TolA is an inner membrane protein that helps maintain the bacterial cell envelope, and the target here is the Serratia version, possibly a single domain of it. The site spans helices, a short strand and nearby loops, mixing hydrophobic side chains with several acidic ones.

Target sequence: MPLLRNATTALLAALSLTACHSNSPEPKRTGVAITDYYHDVTNAILTETIIKDSYYGQECSMSISLNRQGKVTDINNVKGFTPLCEAGMTAVFSAEIPAPPDEKTYATFKKLVIVFQPQRT

The binder is an antibody Fv, starting as: VH: QVQLVQSGSELKKPGASVKVSCKASGYTSSFDSDHWVRQAPGQGLEWMGWIFIDSGELTYADDFKGRFVFSLDTSVSTAYLQISSLKAEDTAVYYCARNDFSPRTLQYWGQGTLVTVSS VL: DIVMTQSPLSLPVTPGEPASISCKSSQSLQLSDSSKKYLAWYLQKPGQSPQLLIYWGSDRASGVPDRFSGSGSGTDFTLKISRVEAEDVGVYYCKQTLVGSAFGQGTKLEIK

Predicted complex (target, then binder):
């Protein structure tokens, strides 16, 4: 998995979902704040993401901003398959993203690029 | 305070076109969407679709794919609904509405624009 | 496409008494592992634009009196008014906020 590195570097999270996922795996805590927070953000968003059969093979990308409390304050540069983008924006708005644990983690995650890319296995 | 002010009522003949405007002021968020909602006389609310203010990306509800076109002029903070090839059944009040990004609900509503289509 | 069905469609109520409106969806408005409930309630008073009452299934919008409450989960949601007042007359709509958007048919609340 690529590591998220900065406020200006894209978070290239490939959200590869099958149509019938009901549970996210529970990741083990690594003790590395940035790695653990990446999983927290990803899982929070995936929990609210609906994937329909027509979304497979499609892509939506968007830029999001988080504040220090983990609240989404902006979504822009939305591009891709419109129904998937609507589902992705809904998921981002609905996600219960925890507060970044420290200022270094916040500085890394305050601006993200998210790519929804559902794939069949 | 967010306010949505719509253009005035329209009286049209079948086959004509109409363009309803919705001017927004007092924005508090950078990623609003404009929704259009129809209400025929004595009937309930029908969601027609939305257009994203910053990107222009849009979705039409299935019953509104075709003669209904959403557009934006961001230089004057105005969304538009254009209806072509008007039919008598298009007689309705048309509302614009905007969501607050936080709850993703229709928090702000325009006053409505009555479009009457009659021969 | 998610179909929203309200009942009753007409609701005559004596002032001071409670009222209850049901809204059912053709699909769950609550995802697995999520506590979020993708449902809102609106009131359209006579001659007015609709106004938001409830979002996320149970959260009251700003300025909405606490006699209004929303509850439910999955496919079944309820709006309750603990003590109906004359100003509460109008048509109540539920609306899903999950994917796309759909209103229920409306429930006309009247004072009898």
């Amino acid at each position: 998995m690529p590591l998220l590195r900065n406020a200006t570097t894209a978070l290239l999270a490939a959200l590869s979902l099958t149509a019938c996922h009901s549970n996210s795996p529970e990741p083990k805590r690594t003790g590395v704040a940035i790695t653990d927070y990446y999983h927290d953000v990803t899982n929070a968003i995936l929990t609210e993401t609906i994937i329909k059969d027509s979304y497979y093979g499609q892509e939506c990308s968007m830029s999001i901003s988080l504040n220090r409390q983990g609240k989404v304050t902006d979504i822009n540069n939305v591009k891709g398959f419109t129904p998937l983008c609507e589902a992705g924006m809904t998921a981002v708005f609905s996600a219960e993203i925890p507060a970044p644990p420290d200022e270094k983690t916040y500085a890394t995650f305050k601006k993200l690029v998210i790519v929804f890319q559902p794939q069949r296995t | 305070q967010v306010q949505l002010v719509q253009s005035g009522s329209e009286l049209k003949k079948p086959g004509a076109s109409v363009k309803v405007s919705c001017k927004a002021s007092g924005y508090t968020s950078s990623f609003d969407s404009d929704h259009w909602v129809r209400q025929a006389p004595g009937q309930g609310l029908e969601w027609m679709g939305w257009i994203f203010i910053d990107s222009g990306e849009l979705t039409y509800a299935d019953d509104f794919k075709g003669r209904f076109v959403f557009s934006l002029d961001t230089s004057v903070s105005t969304a538009y609904l254009q209806i072509s090839s008007l039919k008598a059944e298009d007689t309705a009040v048309y509302y614009c509405a905007r969501n607050d990004f936080s709850p993703r609900t229709l928090q702000y509503w325009g006053q409505g624009t009555l479009v009457t289509v009659s021969s | 496409d998610i179909v929203m069905t309200q009942s009753p469609l007409s609701l005559p109520v004596t002032p001071g008494e409670p009222a209850s409106i049901s809204c059912k969806s053709s699909q769950s408005l609550q995802l697995s592992d999520s506590s979020k409930k993708y449902l809102a309630w609106y009131l359209q008073k006579p001659g007015q634009s609709p106004q938001l009452l409830i979002y996320w299934g149970s959260d009251r919008a700003s300025g909405v009196p606490d006699r209004f409450s929303g509850s439910g989960s999955g496919t079944d949601f309820t709006l309750k008014i603990s003590r109906v007042e004359a100003e509460d007359v109008g048509v109540y709509y539920c609306k899903q906020t999950l994917v796309g958007s759909a209103f229920g048919q409306g429930t006309k609340l009247e004072i009898k």

Nothing here has been measured: all structures and effects on binding are computed predictions. Numbering is sequential along each chain. Binder residues are labeled heavy or light, and unlabeled residues are TolA's.

The first mutant combines heavy L58→Q, light L31→N and light W56→S. Heavy L58 has no lasting contact, light L31 rests against E48 and I50, and light W56 against S94. Predicted binding drops sharply, so the starting design remains the current lead. No reliable pose emerges, leaving lost packing as only a possible cause.

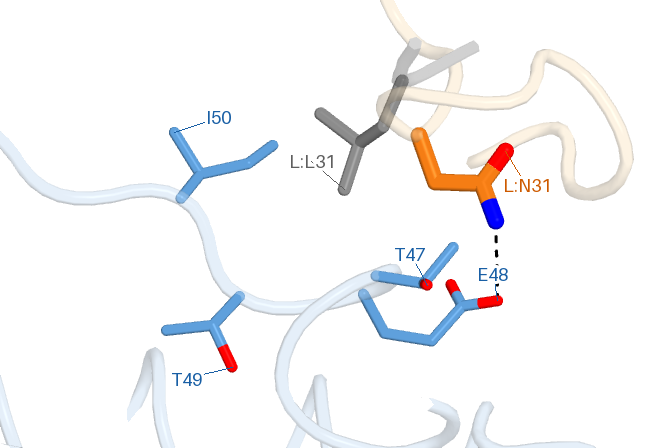
Light L31→N beside T47, E48, T49 and I50, with the old side chain gray, the new one orange and target residues blue. The close-ups each come from a single predicted structure, whose polar contacts are dashed; the text goes by what most predictions agree on, which may be fewer bonds.

Light D33→G removes a CDR-L1 aspartate that only grazes N23 and T47. With it installed, the antibody is predicted to be a superior binder and becomes the current lead. Glycine merely brushes T47, so contacts don't explain the gain. Shedding a negative charge near an acidic surface may help.

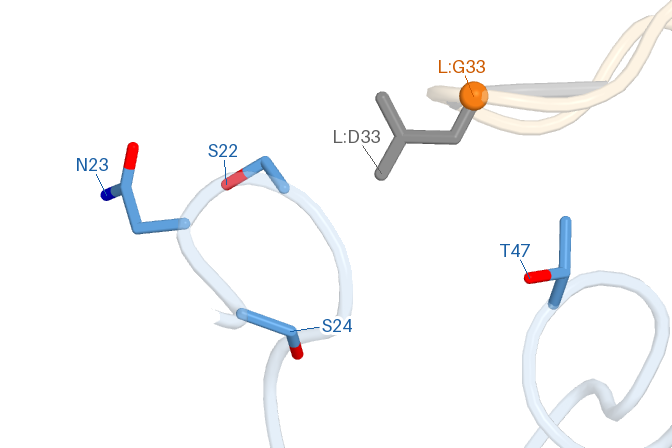
Light D33→G with S22, N23, S24 and T47.

Next come heavy E57→F, heavy R104→F and light V99→D. Heavy E57 hydrogen-bonds to T82, heavy R104 forms a salt bridge with E86, and light V99 skims I50 and K52. The trio stabilizes the modeled complex and is carried forward. Heavy F57 lies against V78, C85 and M89, and heavy F104 against E86. Light D99 pairs with K52 and hydrogen-bonds to Y55, though it sits near the like-charged E86. Covering a hydrophobic patch with a ring plausibly helps, but no mutation can claim sole credit.

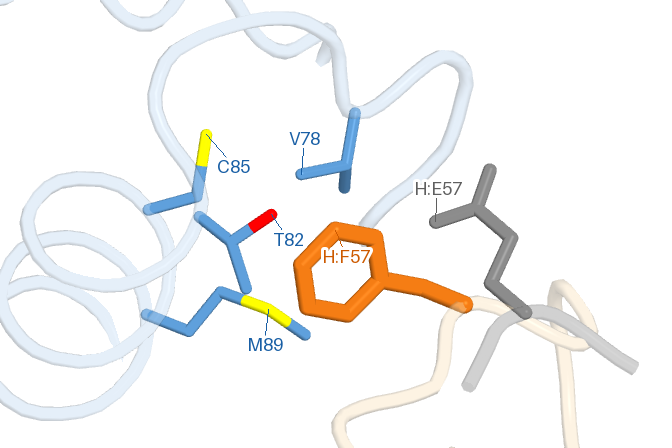
Heavy E57→F with V78, T82, C85 and M89, the old binder overlaid on the new pose.

Light D99→S replaces the aspartate that meets K52 and Y55. The computed binding call is no change, and the current lead stays. Serine hardly reaches K52 or E86, suggesting that the aspartate's interactions bring little net benefit.

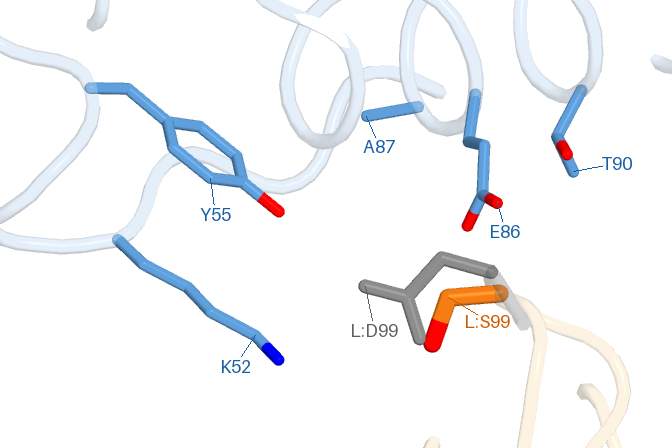
Light D99→S with K52, Y55 and E86.

Light D99→E instead lengthens that same partner of K52 and Y55. This seems inconsequential for predicted binding, so aspartate is retained. Glutamate keeps the salt bridge but loses the Y55 hydrogen bond, and some light-chain packing slips. The position looks tolerant.

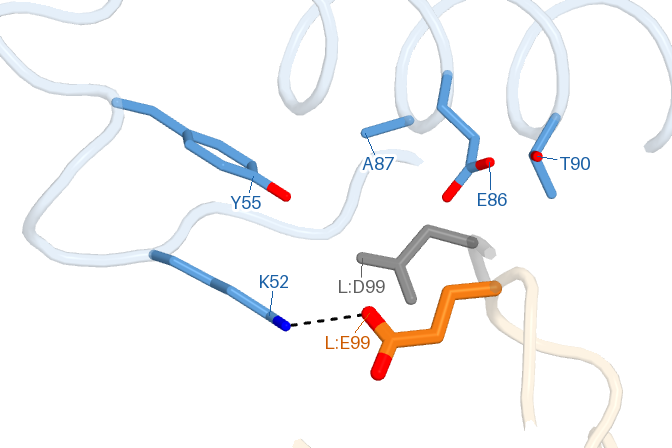
Light D99→E with K52, Y55 and E86.

Heavy F31→Y, heavy F57→R and light Y38→F alter three aromatics. Heavy F31 touches V72, T73, D74 and F93, heavy F57 covers the V78 patch, and light Y38 hydrogen-bonds to E48 and S94. Expected binding is far worse than the current lead's. No dependable pose results, but a charge on the hydrophobic patch and the loss of light Y38's hydroxyl are both suspects.

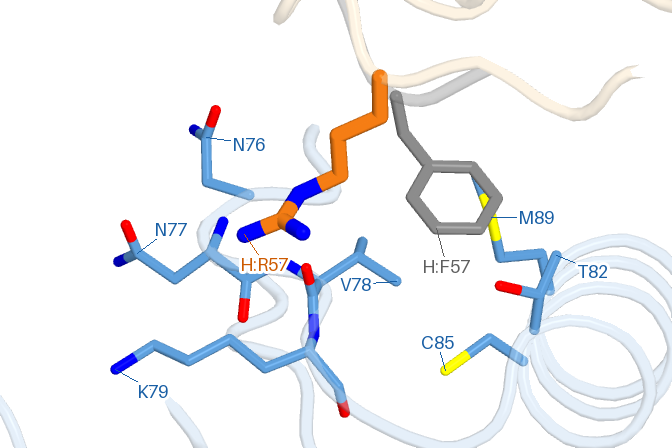
Heavy F57→R overlaid on the earlier pose, with V78, K79, C85 and M89.

Another mutant carries heavy F52→Y, light S34→D and light L98→F. Heavy F52 sits against I75, M89 and F93, light S34 hydrogen-bonds to E48, and light L98 leans on I50. Computed binding falls steeply, with no trustworthy pose. An acid beside E48 could be repelled, and the larger side chains may not fit.

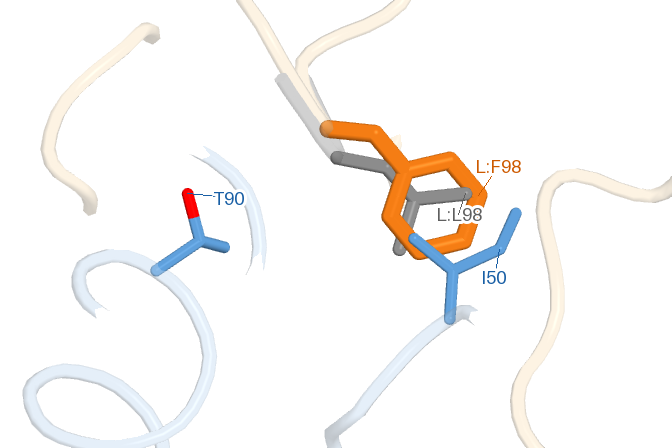
Light L98→F overlaid on the earlier pose, with I50 and T90.

Heavy F31→E and light G33→H now accompany a repeat of light L31→N. Heavy F31 spans V72 through D74 and F93, light G33 brushes T47, and light L31 lies along E48, T49 and I50. This mutant is predicted to be the better binder and becomes the current lead. Light N31 hydrogen-bonds to the backbone of L46, T47 and T49, heavy E31 keeps only F93, and light H33 makes little contact. An amide suits exposed backbone, which may explain the gain and suggests the first mutant's loss depended on its other mutations.

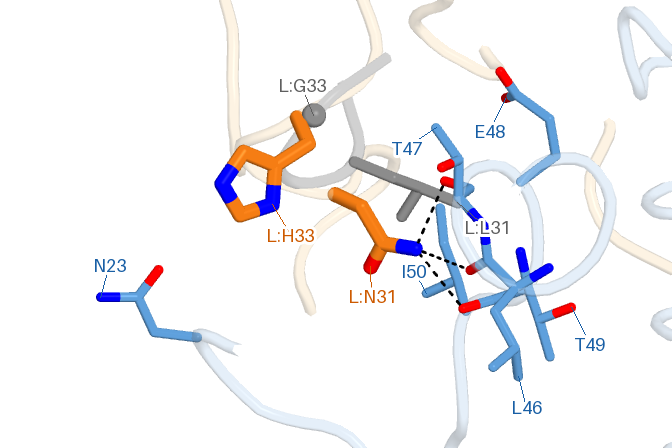
Light L31→N and light G33→H with N23 and L46 through I50.

Heavy E31→I, heavy D54→G and light H33→A follow. Heavy E31 touches F93, heavy D54 bonds to the I75 backbone but sits near D74, and light H33 grazes N23 and T47. Together they stabilize the predicted complex, and all are kept. Heavy I31 reaches T73, D74 and F93, heavy G54 has no lasting contact, and light A33 stays peripheral. Removing acids near D74 and restoring packing probably outweigh the lost hydrogen bond.

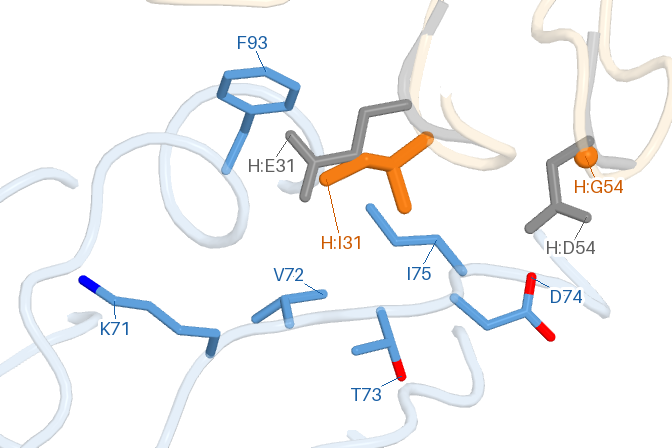
Heavy E31→I and heavy D54→G with T73, D74, I75 and F93.

The next set is heavy F101→L, heavy F104→Y and light S34→Y. Heavy F101 skims F93 and S94, heavy F104 rests on E86, and light S34 touches T47 and bonds to E48. The predicted binding call is a large loss. Heavy L101 stays marginal, and heavy Y104 gains a hydrogen bond to E86 as heavy W50 loses its own. Light Y34 meets E48 without bonding. Disturbed hydrogen bonding at both glutamates may be responsible.

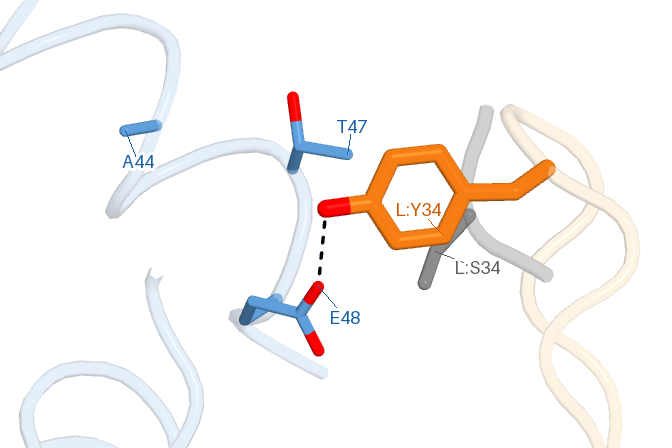
Light S34→Y with A44, T47 and E48.

Heavy F101→L returns with light N31→V and light Y38→W. Heavy F101 is peripheral, whereas light N31 bonds to S22 and the target backbone, and light Y38 to E48 and S94. In the current lead, the combination seems highly unfavorable to modeled binding. There is no convincing pose, but neither light-chain replacement is likely to reproduce those bonds.

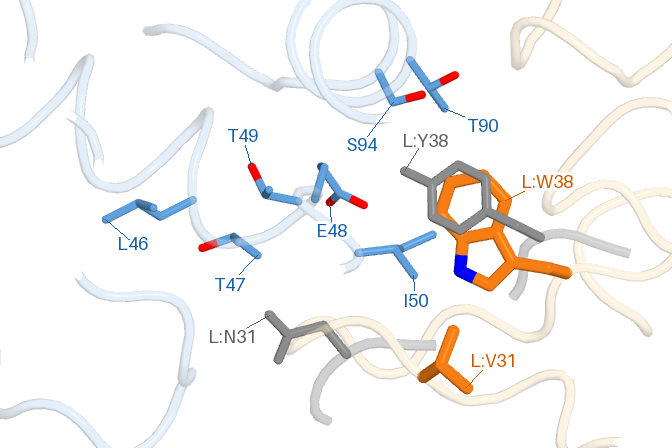
Light Y38→W and light N31→V with L46 through I50, T90 and S94.

Heavy I31→L, heavy F104→H and light T97→F change residues that respectively contact T73, D74 and F93, rest on E86, and graze T90. Predicted binding is much worse than the current lead's. Heavy L31 trades F93 for V72 and I75, heavy H104 scarcely reaches E86, and light F97 finds no steady partner. Weaker packing on F93 and E86 may contribute, as may light N31 losing its L46 bond.

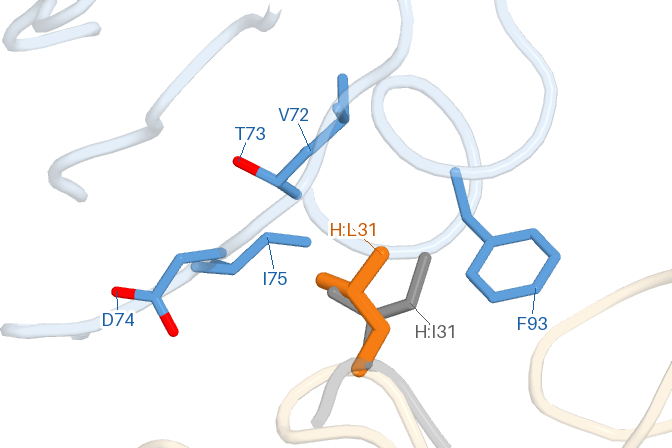
Heavy I31→L with V72 through I75 and F93.

Heavy P103→W, light Q27→Y and light L98→M come together. Heavy P103 sits on T90 and F93, light Q27 on K52, and light L98 on I50. Expected binding goes down. Yet heavy W103 reaches I75, M89 and F93, both new light residues touch I50 and K52, and light Y27 bonds to the I51 backbone. These contacts don't explain the loss, though proline's rigidity may matter to CDR-H3.

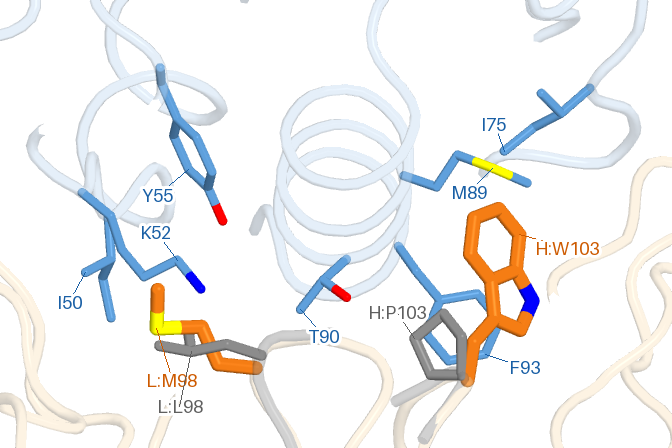
Light L98→M and heavy P103→W with I50, K52, I75, M89, T90 and F93.

Heavy S30→N, heavy P103→R and light Y38→H replace, in order, a hydrogen-bond partner of the T73 backbone, the proline on T90 and F93, and the tyrosine bridging E48 and S94. With these installed, the antibody is modeled as a far inferior binder. All three new side chains make only glancing contact, suggesting the originals fit more closely.

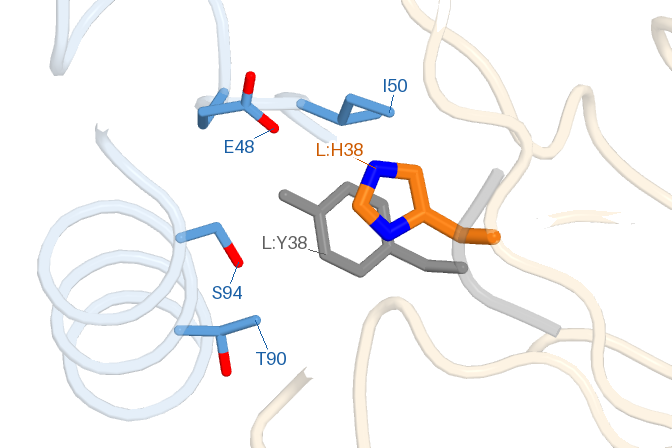
Light Y38→H with E48, I50, T90 and S94.

Heavy F101→G and heavy F104→H join the reversion light N31→L. Heavy F101 skims F93 and S94, heavy F104 rests on E86, and light N31 bonds to S22 and the backbone around T47. The set destabilizes the computed complex. Heavy G101 remains marginal, heavy H104 hydrogen-bonds to E86, and light L31 again lies along E48 through I50. Losing the asparagine's bonds is a plausible cause, though it is not tested alone.

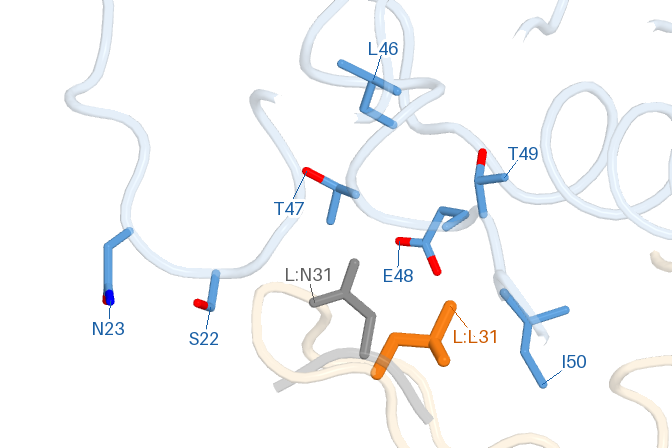
Light N31→L with S22, N23 and L46 through I50.

The best design carries heavy F31→I, D54→G, E57→F and R104→F, plus light L31→N, D33→A and V99→D. It is predicted to bind far better than the start, with a confidently modeled interface.

Its sequence: VH: QVQLVQSGSELKKPGASVKVSCKASGYTSSIDSDHWVRQAPGQGLEWMGWIFIGSGFLTYADDFKGRFVFSLDTSVSTAYLQISSLKAEDTAVYYCARNDFSPFTLQYWGQGTLVTVSS VL: DIVMTQSPLSLPVTPGEPASISCKSSQSLQNSASSKKYLAWYLQKPGQSPQLLIYWGSDRASGVPDRFSGSGSGTDFTLKISRVEAEDVGVYYCKQTLDGSAFGQGTKLEIK

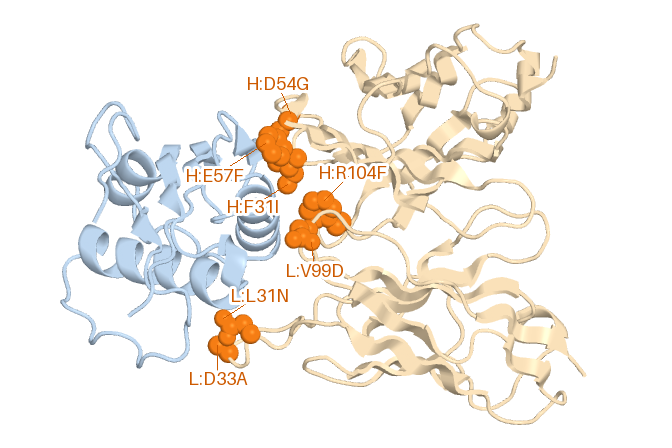
The whole final complex, with TolA pale blue, the binder pale orange and side chains that differ from the start as orange spheres.

Against TolA, the predictions favor hydrophobic heavy-chain side chains over the surface formed by I75, V78, M89 and F93: heavy I31, F52, F57 and P103. Heavy W50 and T59 hydrogen-bond to E86, with heavy F104 resting against it. From the light chain they favor well-placed polar groups: light N31 for the backbone around T47, light S34 for E48, light Y38 for E48 and S94, and the positive light K36 for E48 and E96. Light L98 covers I50. Most of these preferences are inferred from modeled contacts and grouped mutations.

Single mutations indicate that light position 99 accepts aspartate, glutamate or serine, and that light position 33 does better with glycine than aspartate. The predictions argue against acids near D74 or E48, charge on the V78 patch, replacing light Y38, and adding bulk simply to gain contacts.